Interviewer: A lysine juts from a face of beta strands on our target, the cell shape determination protein CcmA from Roseobacteraceae. The binder is an antibody Fv.

The target is: MADYKTSSSPSAPSQTERKRSTFADDLRIEGNITCEGILEFGGQLTGDLTADAVVLTPTARVKGSVRARQLTIEGKLEGDVTAMHVSIKTGARVMASVAYDRLDIASGAQVEGAYSRVDAGKFKL

The starting design is: VH: EVQLVQSGAEVKKPGASVKVSCKASGYTFTDHDMHWVRQAPGQGLEWIGYIRTEDGVTTYARKFQGRVTMTADTSTSTVYMELSSLRSEDTAVYYCARLKKPGRWSFAYWGQGTLVTVSS VL: DVQVTQSPSSLSASVGDRVTITCRSSQSLEDELFPVSLSWYLHKPGKAPQLLIYEVSNRASGVPDRFSGSGSGTDFTLTISSLQPEDFATYYCQQYYRFTWTFGQGTKVEIK

How are its variants compared?

Designer: Each faces the incumbent, the best design so far. Structures and outcomes alike are computed, not measured, with every effect resting on a model's assessment of the interface. Numbering is sequential along each chain. HC and LC mark the binder's heavy and light chains, and residues with neither label, like that lysine, Lys63, are the target's.

Interviewer: What does HC Arg52Asn do?

Designer: The arginine, in CDR-H2, rests against Asp80 and hydrogen-bonds to Thr82 and the backbone of Val81 and Ser97. The variant is a far poorer predicted binder, with no reliable placement on the target. Asparagine is probably too short to span those partners.

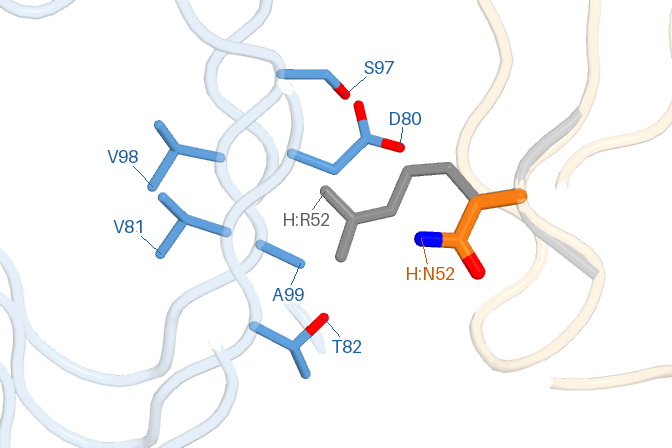
HC Arg52Asn overlaid on the incumbent's pose, with the old side chain gray, the new one orange, and target residues including Asp80, Val81 and Ser97 blue. Each close-up shows one of several predicted models, with close polar atoms joined by dashes; a bond that most other predictions lack is treated as absent in the text.

Interviewer: And HC Pro102Ser, in CDR-H3?

Designer: Proline lies against Asp48. Serine gives a better predicted binder, which becomes the incumbent. It touches Gly47 and hydrogen-bonds to Asp48 and to both the side chain and backbone of Ser65. This polar patch seems to reward a donor, which proline lacks.

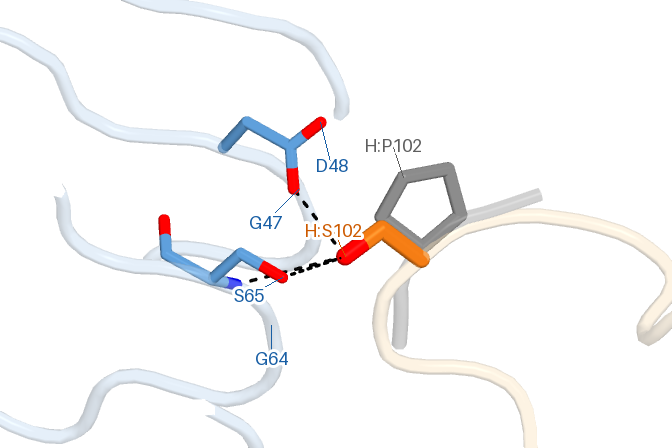
HC Pro102Ser beside Gly47, Asp48 and Ser65.

Interviewer: How about HC Trp105Phe, in the same loop?

Designer: Tryptophan covers Glu78 and Gly79. With phenylalanine, the design is a poorer predicted binder. The smaller ring meets Lys63 and Glu78 but leaves Gly79, and LC Glu55 loses its salt bridge to Lys63. Those losses may outweigh the contacts gained elsewhere.

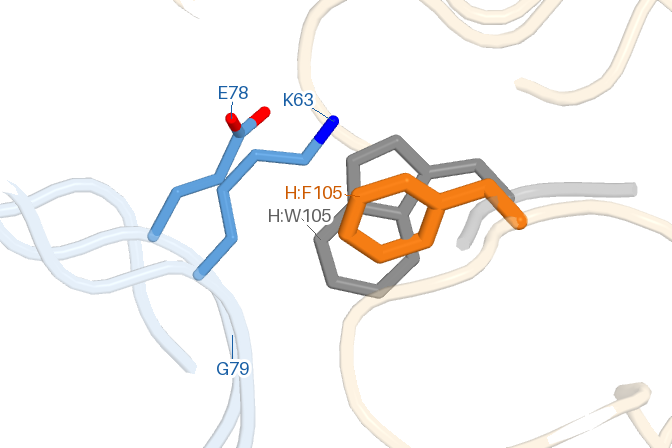
HC Trp105Phe with Lys63, Glu78 and Gly79.

Interviewer: What happens with HC Glu54Trp?

Designer: This CDR-H2 glutamate forms a salt bridge with Arg67. Predicted binding is about the same, so the incumbent stays. Tryptophan leans on Arg67 and Thr82, while HC Asp55 gains a hydrogen bond to Thr82, plausibly offsetting the lost charge pair.

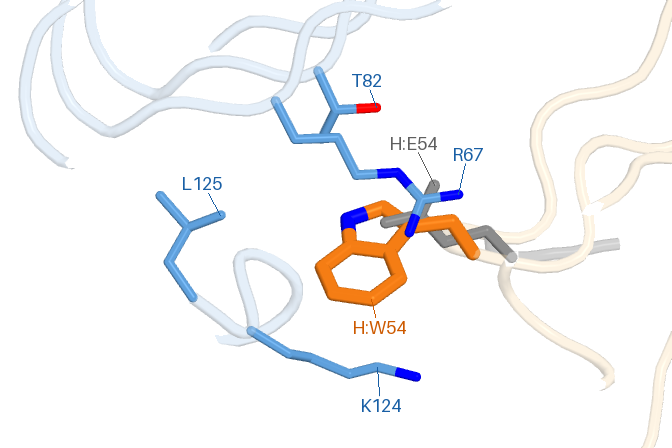
HC Glu54Trp near Arg67 and Thr82.

Interviewer: What about HC Ser102Tyr?

Designer: Serine holds Asp48 and Ser65 by hydrogen bonds and touches Gly47. The mutation yields a much poorer predicted binder, without a dependable pose. Tyrosine keeps a hydroxyl, but its ring likely carries that group too far out to make the same bonds.

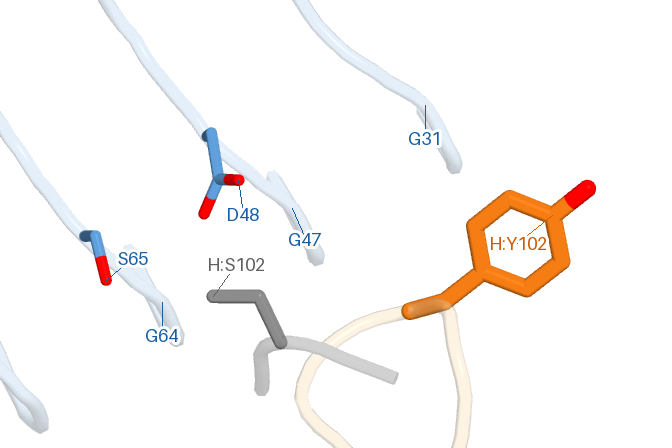
HC Ser102Tyr laid onto the incumbent's pose near Asp48 and Ser65.

Interviewer: And next door, HC Gly103Thr?

Designer: The glycine's backbone hydrogen-bonds to Lys63. This variant is a far poorer predicted binder, and its docking is uncertain. Threonine branches right beside the backbone, which may restrict a loop shape that glycine allows.

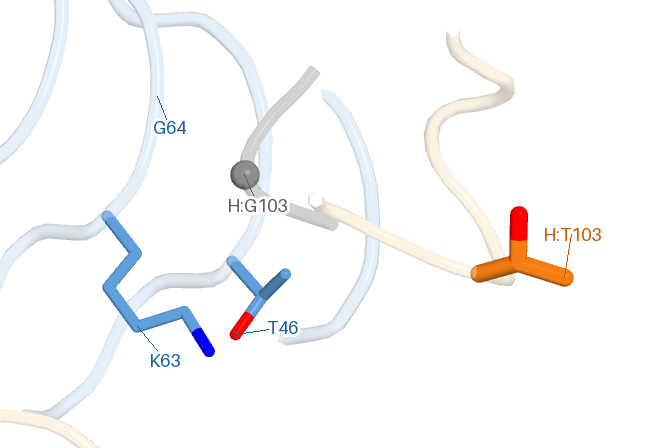
HC Gly103Thr superimposed on the incumbent's pose beside Thr46, Lys63 and Gly64.

Interviewer: On the light chain, what does LC Phe34Gln do?

Designer: That CDR-L1 ring lies across Arg61, Val62, Lys63 and Lys76. A far poorer predicted binder results, with no trustworthy pose. Arginine and lysine have long hydrocarbon stems, which a flat ring probably covers better than a polar amide can.

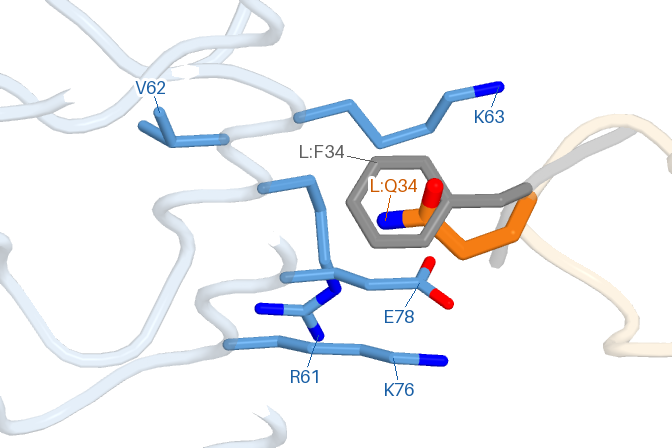
LC Phe34Gln overlaid on the incumbent's pose among Arg61, Val62, Lys63 and Lys76.

Interviewer: And LC Phe99Met?

Designer: This phenylalanine, in CDR-L3, sits on Met95, Ala96 and Ser97. Methionine makes a far better predicted binder and joins HC Ser102 in the incumbent. It keeps those contacts and adds Gly113, although HC Ser102 gives up its bond to the Ser65 side chain. A flexible hydrophobic chain may follow these strands more closely than a rigid ring.

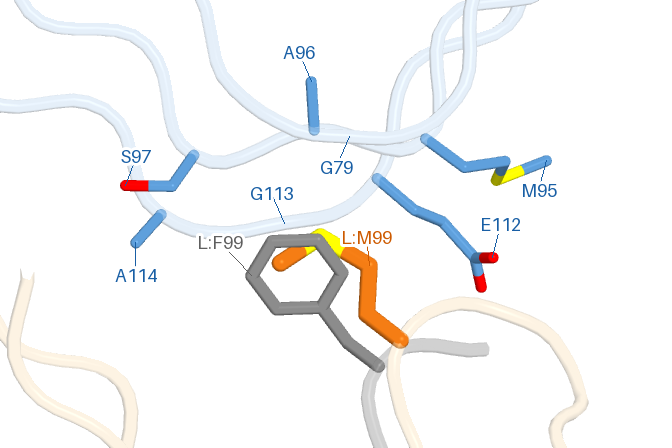
LC Phe99Met against Met95, Ala96, Ser97 and Gly113.

Interviewer: How does HC Gly103Leu fare?

Designer: The glycine now only grazes Thr46, Lys63 and Gly64. The variant is a comparable predicted binder and is not carried forward. Leucine finds no lasting contact, and the pose shifts, with HC Trp105 trading its packing on Glu78 for Thr46 and Lys63. Size alone therefore cannot explain the threonine result. Leucine's more distant branch may be easier to accommodate, though the incumbent also differs between the two comparisons.

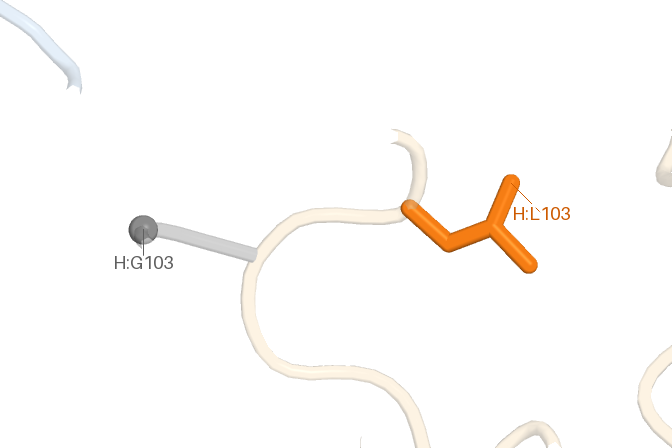
HC Gly103Leu, with the old binder laid onto the new pose.

Interviewer: What comes of HC Ser102Phe?

Designer: Here serine bonds to Asp48 and the Ser65 backbone. Phenylalanine leaves the design a poorer predicted binder. Its ring meets Gly64 and Asp80, but those hydrogen bonds disappear, as does the salt bridge from LC Glu55 to Lys63. As with tyrosine, bulk seems a weak substitute for close polar contact.

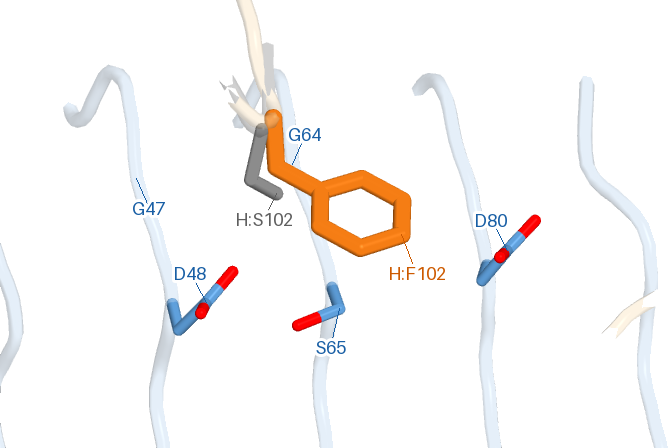
HC Ser102Phe with Asp48, Gly64, Ser65 and Asp80.

Interviewer: What about HC Arg52Trp?

Designer: Arginine retains its contacts with Asp80, Val81, Thr82 and Ser97, now bonding to the Ser97 side chain too. The tryptophan variant is a much poorer predicted binder and cannot be placed with confidence. A large, rigid ring presumably cannot reproduce arginine's fan of hydrogen bond donors.

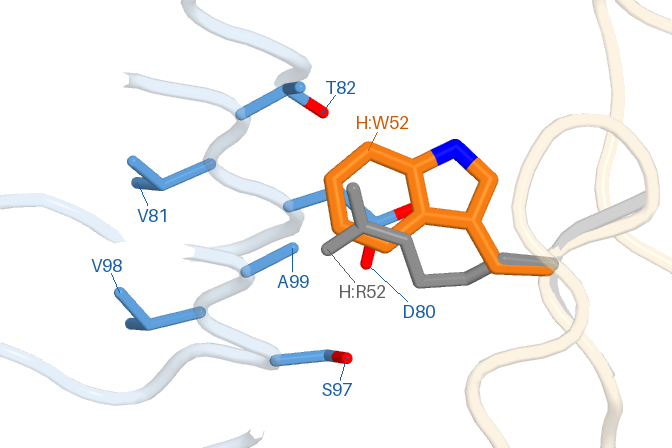
HC Arg52Trp laid onto the incumbent's pose near Asp80, Val81, Thr82 and Ser97.

Interviewer: And HC Arg52Asn, on the current incumbent?

Designer: It replaces the same arginine, between Asp80, Val81, Thr82 and Ser97. Again it is a far poorer predicted binder, with no settled pose. The mutations adopted elsewhere apparently cannot make up for this network.

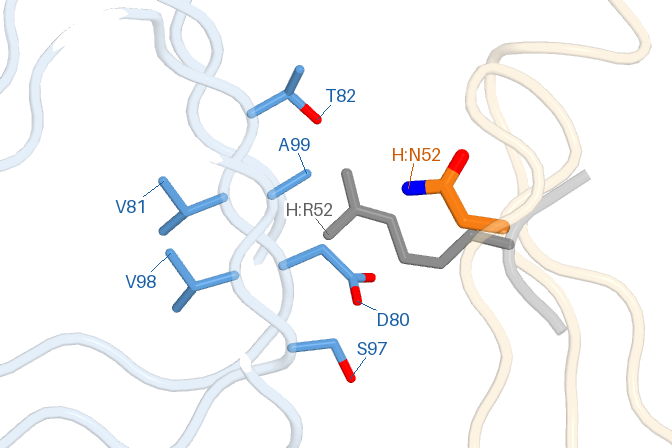
HC Arg52Asn with Asp80, Val81, Thr82 and Ser97.

Interviewer: What does HC Arg52Met give?

Designer: Against arginine, with its Asp80 contact and its hydrogen bonds, methionine gives a far poorer predicted binder. The pose is again uncertain. Methionine is long and flexible but has no side-chain donor, suggesting that reach alone is insufficient.

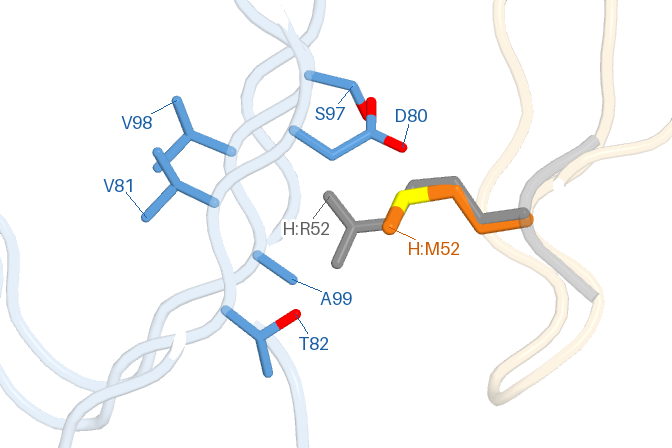
HC Arg52Met superimposed on the incumbent's pose beside Asp80, Val81, Thr82 and Ser97.

Interviewer: How about LC Leu33Asp, in CDR-L1?

Designer: Leucine rests on Lys76. The variant is a better predicted binder and takes over as incumbent. Aspartate forms salt bridges with Arg61, Lys76 and Arg93, so its charge likely suits this basic cluster. LC Asp31 also pairs with Lys76, while hydrogen bonds return from HC Ser102 to Ser65 and from the HC Gly103 backbone to Lys63.

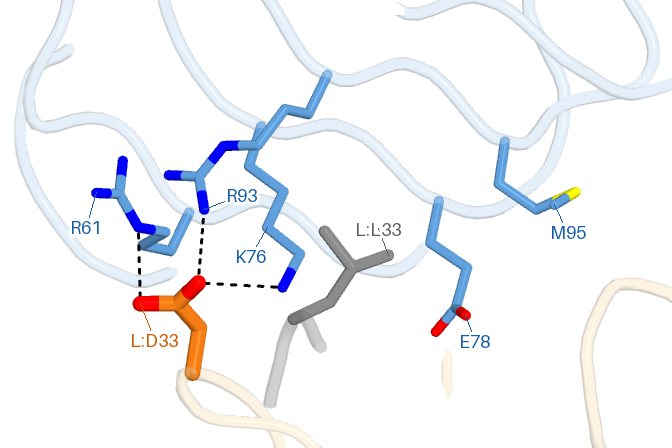
LC Leu33Asp among Arg61, Lys76 and Arg93.

Interviewer: Which design is best overall?

Designer: The one combining HC Pro102Ser, LC Phe99Met and LC Leu33Asp. It is a far better predicted binder than the start, with a confidently modelled interface.

Its sequence is: VH: EVQLVQSGAEVKKPGASVKVSCKASGYTFTDHDMHWVRQAPGQGLEWIGYIRTEDGVTTYARKFQGRVTMTADTSTSTVYMELSSLRSEDTAVYYCARLKKSGRWSFAYWGQGTLVTVSS VL: DVQVTQSPSSLSASVGDRVTITCRSSQSLEDEDFPVSLSWYLHKPGKAPQLLIYEVSNRASGVPDRFSGSGSGTDFTLTISSLQPEDFATYYCQQYYRMTWTFGQGTKVEIK

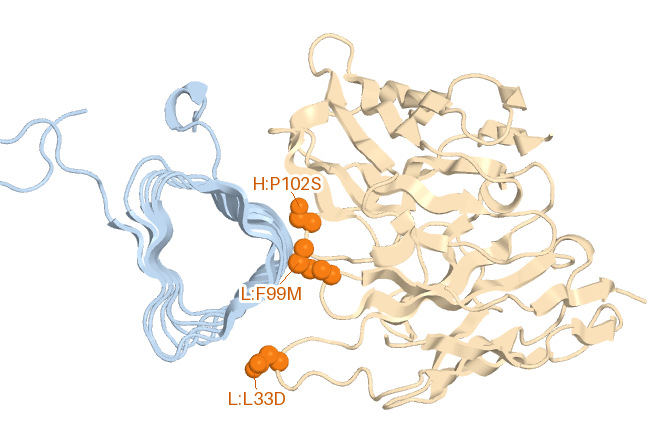
The final complex, with the target pale blue, the binder pale orange and side chains that differ from the start as orange spheres.

Interviewer: So what does this target want from a binder?

Designer: On the heavy chain, the predictions favor HC Arg52 for hydrogen bonds to Val81, Thr82 and Ser97, a small donor like HC Ser102 beside Asp48 and Ser65, and the broad ring of HC Trp105 over Glu78 and Gly79. HC position 54 accepts either glutamate or tryptophan.

On the light chain, they favor flexible, hydrophobic LC Met99 near Met95 and Gly113. The basic patch appears to suit both charge and packing, with LC Asp33 pairing with Arg61, Lys76 and Arg93 while LC Phe34 covers Arg61, Lys63 and Lys76.

They argue against replacing HC Arg52, putting an aromatic ring at HC position 102, shrinking HC Trp105 to phenylalanine, or swapping LC Phe34 for glutamine. At HC position 103, they disfavor threonine and tolerate leucine with a shifted pose, but neither improves on glycine.